# Nanobody variants against a Bacteroidales PIN toxin

The target was Toxin PIN from Bacteroidales.

Target sequence: MRYLIDTNILLFYASDDFDSLTSDVLQILDDYENRIYVSSESVKEAIHLFQNNRIKTKKWKSARDIFSFIENDWGITIDYIQKEHLYTFAGLETVSGHNDPADRLIIAQAITEKMPLISSDHKFELYREYHLDFIYNKR

Starting nanobody, numbered sequentially along the chain: EVQLVESGGGLVQPGRSLTLSCAASGSISPINLMGWYRQAPGKQRELVAAIKFTSTKYADSVKGRFTISRDNAKNSIYLQMNSLRPEDTALYYCARLKNVYREYDYWGQGTQVTVSS

Predicted complex (target, then binder):
Amino acid sequence: MRYLIDTNILLFYASDDFDSLTSDVLQILDDYENRIYVSSESVKEAIHLFQNNRIKTKKWKSARDIFSFIENDWGITIDYIQKEHLYTFAGLETVSGHNDPADRLIIAQAITEKMPLISSDHKFELYREYHLDFIYNKR
Amino acid sequence: EVQLVESGGGLVQPGRSLTLSCAASGSISPINLMGWYRQAPGKQRELVAAIKFTSTKYADSVKGRFTISRDNAKNSIYLQMNSLRPEDTALYYCARLKNVYREYDYWGQGTQVTVSS
């Protein structure tokens, strides 16, 4: 099964904070048979957070280290934004109470690829009517 | 950079038990996919057991006899080997898998297990 994680879930890997995951989410991430993806938008945000000293980790010496950690240490595939994701994004209407362009693009990516999206952000519930398969990590 | 150091091998009689240990000297994530491989003389290296956070996988030849476990506080993984057979004789390697499409990323020098009368 393929799953897309958002930036906040990625940051739990960076901080080894697996206690912040619900049992259902942890079981998905722990299953050897599952393929875990992260959006290039989330990688961009993680780089930005690292450069602004907002990430609590001593594992990284530079922002570029994140690529090796994602792909080698955590076994997560980076899913790069493509034209078809932008096409879906262009068709997403602005939803009352949610306006973050990066989040909406990640949601569009999940919808395009028909991939369950794991997130701690309860506002992603608003996109189920756009056929988002949303897995909520309630904190 | 991760260095993996295996220990606990030795010469044992059939039917006996051994515990192999693998200590990691670098930073490894609790969610890393870790495993034990073995290579007998003249044979290809084969996966024996793998563990992610708590999810495990075993080669058919060792199911019910071997148990892989992990202690994240000690940065270590273990292989409990029960009911040892002569065909379990091999050099045993600890490994970290890079991703789901690769079998290994790093491995140690190995620890010899010899099962013989």
């Amino acid at each position: 099964m393929r799953y897309l994680i958002d930036t906040n879930i990625l940051l739990f890997y960076a901080s080894d904070d697996f206690d912040s995951l619900t049992s259902d989410v942890l079981q998905i991430l722990d299953d050897y048979e599952n393929r875990i993806y992260v959006s290039s938008e989330s990688v961009k945000e993680a780089i930005h957070l690292f450069q602004n000293n907002r990430i609590k980790t001593k594992k990284w010496k530079s922002a570029r280290d994140i690529f090796s950690f994602i792909e080698n240490d955590w076994g997560i595939t980076i899913d790069y934004i493509q034209k078809e994701h932008l096409y879906t994004f262009a068709g997403l209407e602005t939803v009352s109470g949610h306006n973050d362009p990066a989040d909406r693009l990640i949601i569009a990516q999940a919808i395009t690829e028909k991939m369950p999206l794991i997130s701690s952000d309860h506002k992603f519930e608003l996109y189920r009517e756009y056929h988002l398969d949303f897995i909520y990590n309630k904190r | 950079e991760v260095q993996l150091v295996e220990s606990g091998g030795g010469l044992v009689q059939p039917g006996r038990s051994l515990t192999l240990s693998c200590a990691a000297s670098g930073s490894i994530s609790p969610i890393n996919l870790m495993g034990w491989y073995r290579q007998a003389p003249g044979k290809q290296r084969e996966l024996v057991a793998a563990i992610k956070f708590t999810s495990t996988k075993y080669a058919d030849s060792v199911k019910g006899r071997f148990t892989i476990s992990r202690d994240n506080a000690k940065n270590s993984i273990y292989l409990q080997m029960n009911s040892l057979r002569p065909e379990d004789t091999a050099l045993y390697y600890c490994a970290r898998l890079k991703n789901v499409y690769r079998e290994y990323d790093y491995w140690g020098q190995g620890t010899q297990v010899t099962v013989s009368s």

All structures and binding effects described here are computed predictions that only experiments could confirm.

## Around target D30 and Y32

The first variant, K52Y in CDR2, came out far behind the starting design in the prediction. Binder K52 had lain against target D30 and hydrogen-bonded to the backbone of target L29. With tyrosine there, the nanobody could not be placed reliably. A slender, flexible lysine can probably reach that backbone where a rigid ring cannot. The starting design remained the running best.

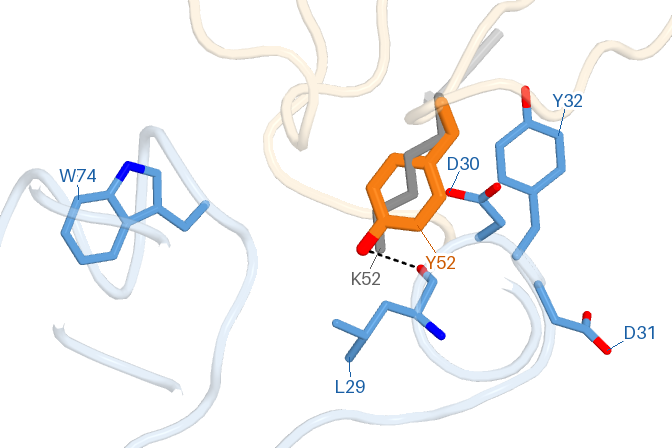
K52Y is shown near target L29, D30, D31, Y32 and W74, with the old side chain gray, the new one orange and the target's residues blue. In every panel, a dashed line is a polar contact in that particular model; the text follows the consensus of the predictions, so the two can differ.

Combining L33E in CDR1 with K98L in CDR3 reduced predicted binding. Binder L33 had only grazed target Y32, and binder K98 had brushed target E71, N72 and G75. The variant had no dependable pose to inspect. Both changes made the binder more negative, which may suit this acidic surface poorly, but their effects could not be separated. Neither was kept.

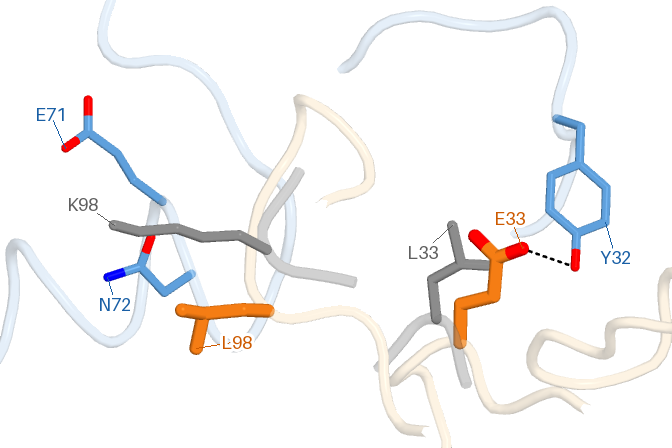
K98L and L33E are shown with target Y32, E71 and N72.

With T54K in CDR2, the modelled interface deteriorated. Binder T54 had hydrogen-bonded to target D30 through both its backbone and its hydroxyl, whereas the lysine variant's placement was uncertain. A positive charge beside an aspartate looks attractive, but a long lysine probably could not reproduce the close geometry of a short hydroxyl side chain. T54 stayed.

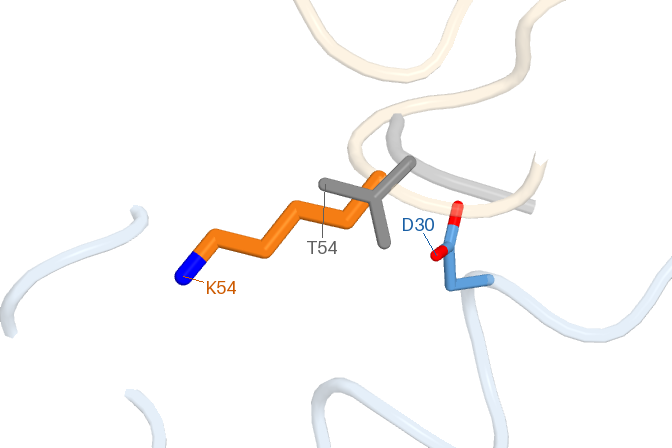
T54K is shown beside target D30.

## The loops facing target D16, Y32 and E33

P30S in CDR1, together with V100I in CDR3, improved predicted binding. Binder P30 had rested against target D16 and F18, while the new serine hydrogen-bonded to D16 through its backbone and side chain. Proline has neither a backbone NH nor a hydroxyl to offer a carboxylate. Meanwhile binder I100, one carbon larger than valine, settled against target Y32, which V100 had scarcely reached. Either change or both could explain the gain, and both entered the running best.

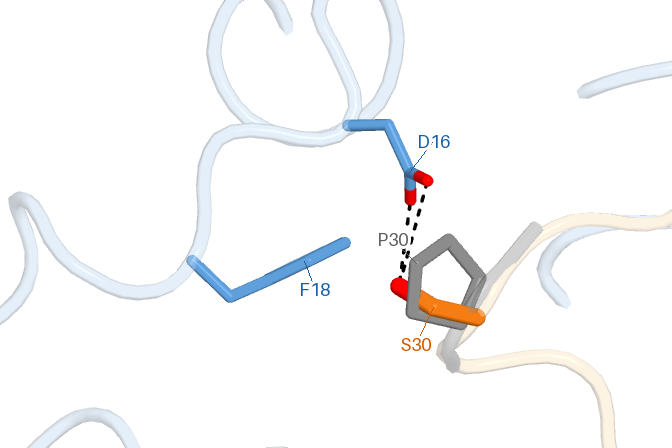
P30S is shown with target D16 and F18.

The CDR3 change R102T came out ahead in the prediction and was carried forward. Neither the arginine nor the threonine made a lasting contact with the target, so the contacts did not explain the result. An indirect effect on the shape of the loop was one possibility.

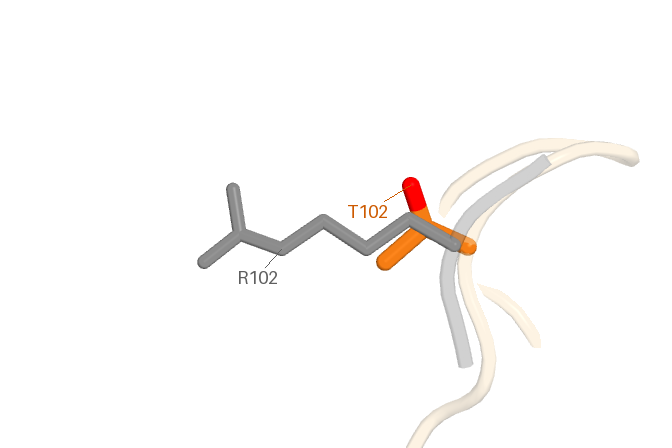
R102T is shown with no target residue close enough to be drawn.

A variant carrying S29K in CDR1 and Y101K in CDR3 was a much poorer predicted binder. Binder S29 had hydrogen-bonded to target D16, and binder Y101 to target E33. With lysines in their places, no trustworthy complex emerged. As with T54K, opposite charge seemed a poor substitute for a well-placed hydroxyl, although either change might have caused most of the loss. Both were dropped.

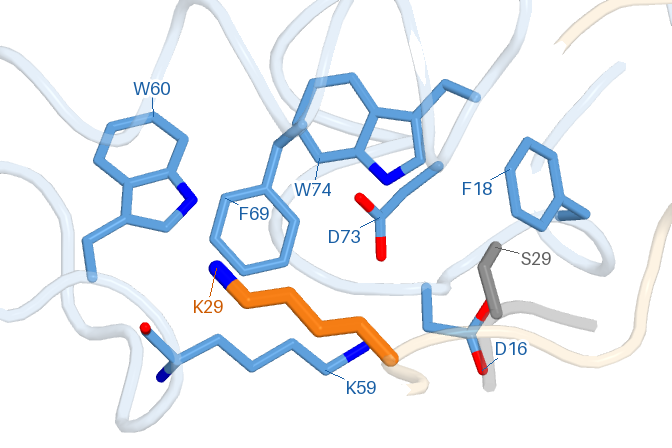
S29K is shown with the variant laid onto the earlier design's pose, among target D16, F18, K59, W60, F69, D73 and W74.

Predicted binding fell sharply when T54G and K57R were made together in CDR2. Binder T54 had hydrogen-bonded to target D30, and binder K57 had lain along target Y32. The variant's position was too uncertain to reveal new contacts. Glycine removes the hydroxyl and loosens the backbone, while arginine keeps the charge but has a broader tip. Either might have unsettled the loop, and the running best took neither.

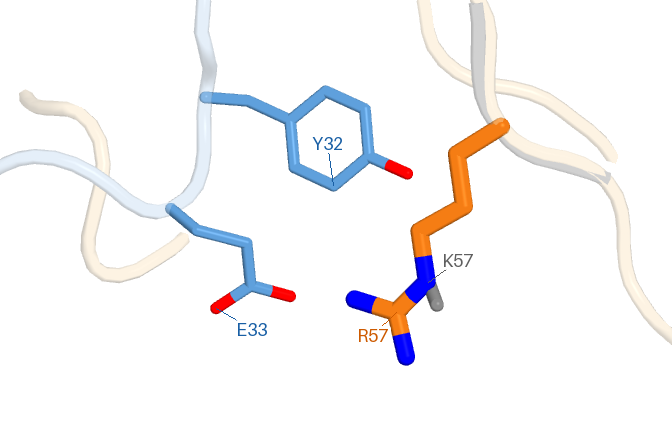
K57R is shown near target Y32 and E33, with the variant superimposed on the earlier design's pose.

## Target D73 and the contacts at Y32 and D16

R96Y in CDR3 made the modelled interface deteriorate severely. Binder R96 had leaned against target D73 and formed a salt bridge with it, whereas tyrosine only skimmed target N72 and D73. Here a positive charge already met its partner, and a neutral ring apparently could not replace that pairing. The arginine was retained.

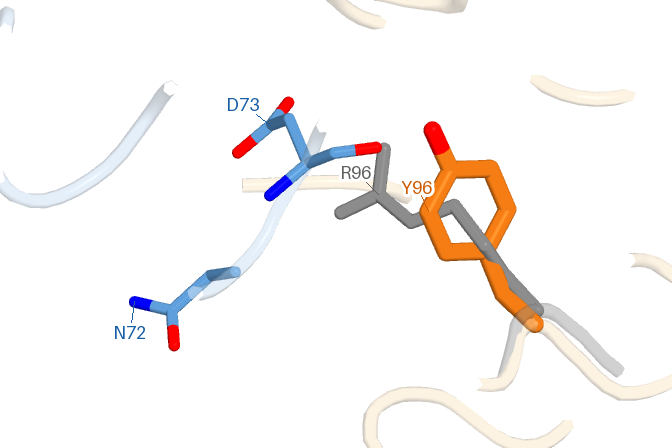
R96Y is shown with target N72 and D73.

The N32H variant, altered in CDR1, finished far behind the running best in the prediction and was set aside. Binder N32 had touched target D73 and hydrogen-bonded to its backbone. Histidine stayed in contact but lost the bond, and neighbouring binder L33 lost its packing against target Y32. The larger ring may have nudged this stretch of the loop out of position.

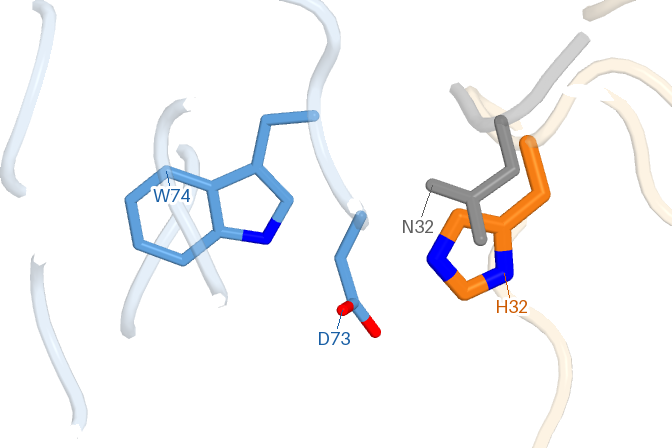
N32H is shown next to target D73 and W74.

T56L in CDR2 was expected to hurt binding greatly. Binder T56 had made only a glancing contact with target Y32, and the leucine variant could not be positioned with confidence, so the contacts offered little explanation. A small, polar, beta-branched residue may have helped shape the loop. Threonine remained in the running best.

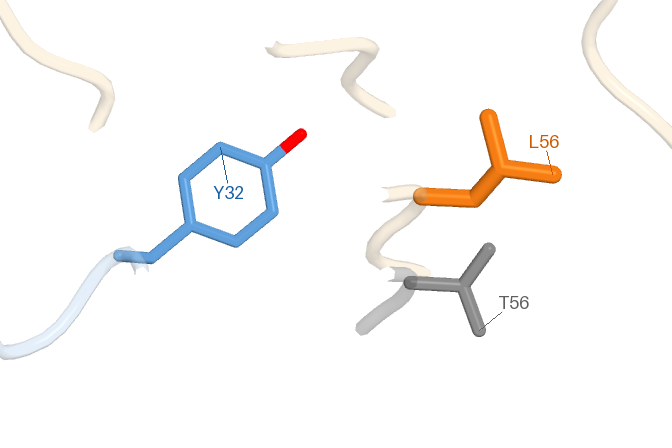
T56L is shown beside target Y32.

With S30I in CDR1, predicted binding was greatly reduced. The backbone and hydroxyl of binder S30 had both hydrogen-bonded to target D16, and no reliable arrangement was found for the variant. Isoleucine would put a branched hydrocarbon beside a carboxylate, probably crowding it while removing a polar partner. S30 was kept.

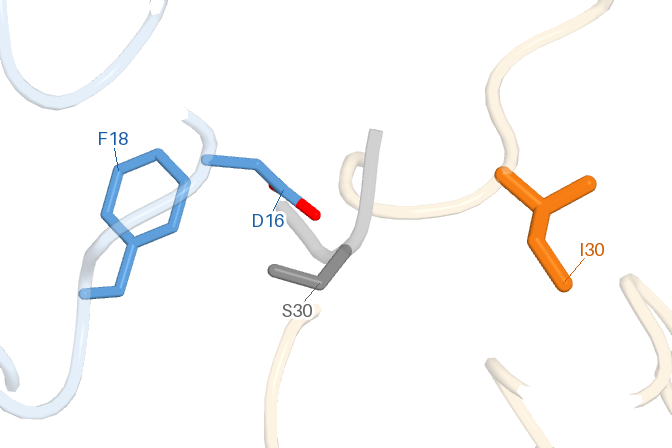
S30I is shown near target D16 and F18, with the variant laid onto the earlier design's pose.

N32S in CDR1 gave a much better predicted binder, which became the running best. Like histidine, serine touched target D73 without the asparagine's hydrogen bond to its backbone, so that bond was evidently dispensable. New contacts appeared elsewhere: binder S29 made a backbone hydrogen bond to target D73, binder I31 met target L29, and binder T56 made a backbone hydrogen bond to target Y32. Size would account for all three residues tried at this position, with the smallest letting CDR1 and CDR2 settle closest to the target.

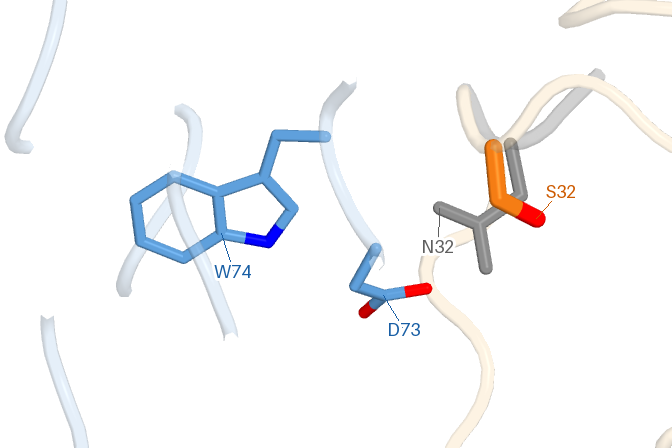
N32S is shown with target D73 and W74.

On this new background, R96S in CDR3 came out behind in the prediction and was not adopted. Binder R96 had been in contact with target N72 and D73, with a salt bridge to the latter. Serine held no steady contact, and the backbone hydrogen bond from binder T56 to target Y32 also disappeared. Since both a large and a small neutral residue fared worse, the position probably needed arginine's charge and reach.

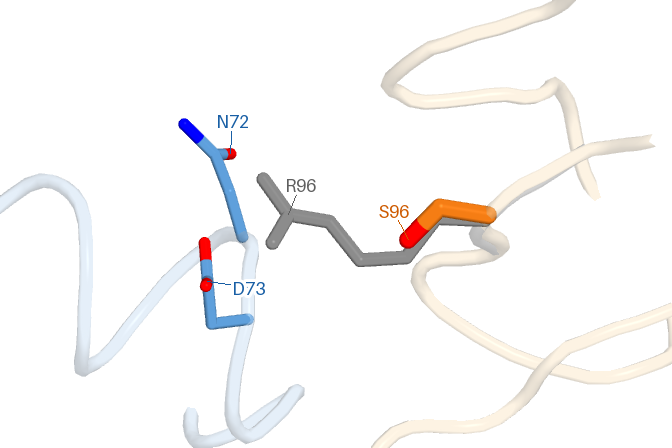
R96S is shown near target N72 and D73.

## Target Y13, F18, L26 and Y32

The modelled interface deteriorated with I31F in CDR1. Binder I31 had nestled against target Y13, F18 and L29. Phenylalanine kept those partners and added target L26 and D30, while binder S30 gained contact with target F18. However, binder S29 lost its hydrogen bond to target D16, and binder S32 no longer rested on target D73. The ring seemed to gain its extra surface by displacing its neighbours. I31 stayed.

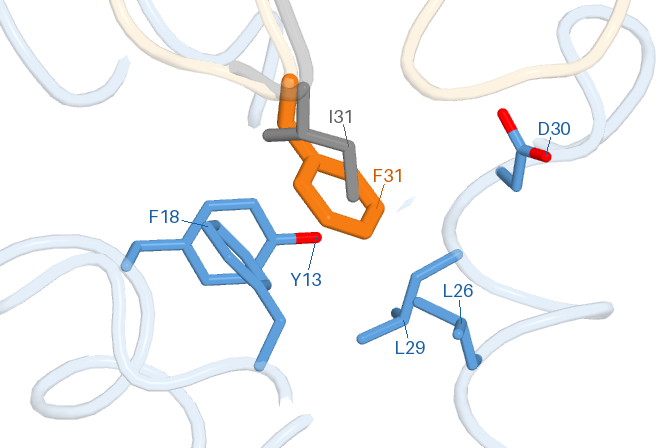
I31F is shown among target Y13, F18, L26, L29 and D30.

S29I, also in CDR1, produced a poorer predicted binder. Binder S29 had hydrogen-bonded to target D16 and, through its backbone, to target D73. Isoleucine instead pressed against target Y13, D16, F18 and W74. At target N72, binder K98 gained a contact and binder D105 lost one. The contact of binder S32 with target D73 also went, as did the backbone bond from binder T56 to target Y32. Broader packing apparently did not repay these losses, and the serine was retained.

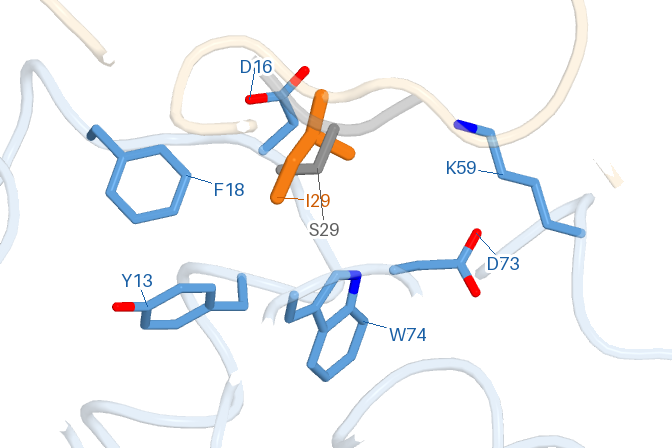
S29I is shown with target Y13, D16, F18, K59, D73 and W74.

The CDR1 change L33F was expected to hurt binding. Binder L33 had hardly reached target Y32, and phenylalanine made fuller contact with it. Yet binder T56 lost its backbone hydrogen bond to that same tyrosine, and binder S32 lost contact with target D73. The added bulk may have propped the surfaces apart. The running best kept its leucine.

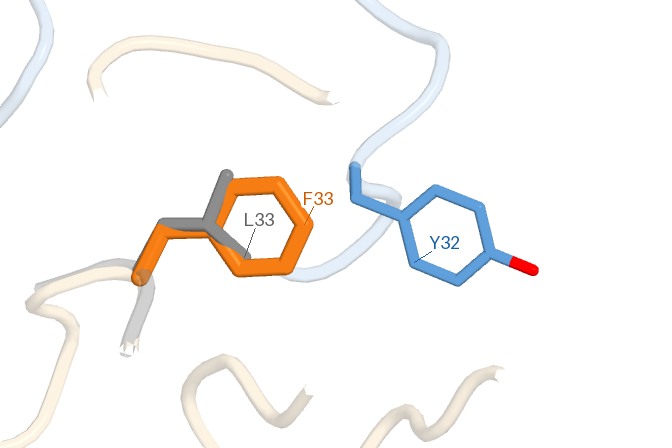
L33F is shown beside target Y32.

F53L in CDR2 left predicted binding essentially unchanged. Binder F53 had lain against target F18, L26 and D30, with a backbone hydrogen bond to D30. Leucine preserved all of this except the F18 contact, although binder T56 lost its backbone bond to target Y32. A smaller hydrophobic side chain thus seemed adequate, and losing the T56 bond was unlikely by itself to explain the earlier setbacks. The running best retained F53.

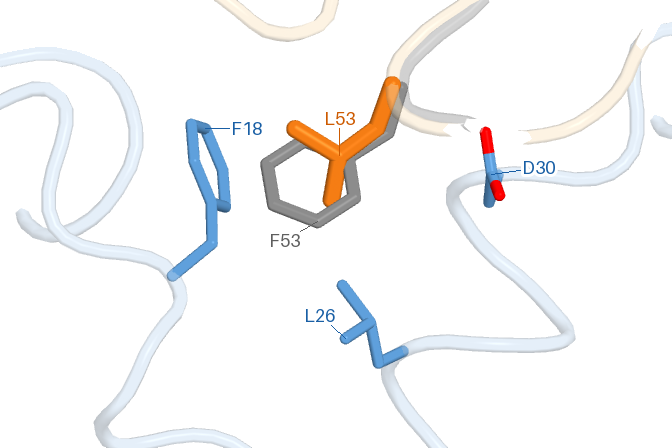
F53L is shown with target F18, L26 and D30.

## The whole interface

The best design overall carried P30S, N32S, V100I and R102T. It came out far ahead of the starting nanobody in the prediction, and its interface was modelled with confidence.

Final sequence: EVQLVESGGGLVQPGRSLTLSCAASGSISSISLMGWYRQAPGKQRELVAAIKFTSTKYADSVKGRFTISRDNAKNSIYLQMNSLRPEDTALYYCARLKNIYTEYDYWGQGTQVTVSS

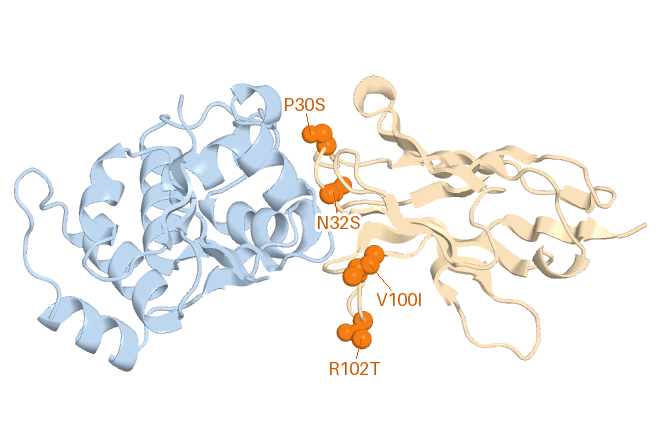
The final complex is shown with the target pale blue, the binder pale orange and the side chains that differ from the start as orange spheres.

In CDR1, the predictions favored small polar residues around a medium-sized hydrophobic one. Binder S29 and S30 hydrogen-bonded to target D16, binder I31 fitted against target Y13, F18 and L29, and binder S32 sat against target D73. Serine at binder position 32 gave the largest predicted gain, probably because it took up little room.

In CDR2, they favored preserving the arrangement around target D30: backbone hydrogen bonds from binder F53, T54 and S55, hydroxyls on the latter two, and binder K52 reaching the backbone of target L29. Binder position 53 accepted either phenylalanine or leucine, while binder T56 and K57 met target Y32.

In CDR3, they favored arginine at position 96 for its salt bridge to target D73. Binder I100 lay against target Y32 and binder Y101 hydrogen-bonded to target E33, though neither position was tested alone. Threonine was preferred to arginine at binder position 102 without any steady contact.

The predictions argued against swapping hydrogen-bonding hydroxyls for lysine merely because the target surface is acidic. They also disfavored larger hydrophobic or aromatic residues at binder positions 29 to 33, 52 and 56, even where these added contacts. Overall, they favored compact side chains that let the loops lie close and hydrogen-bond to the target's aspartates.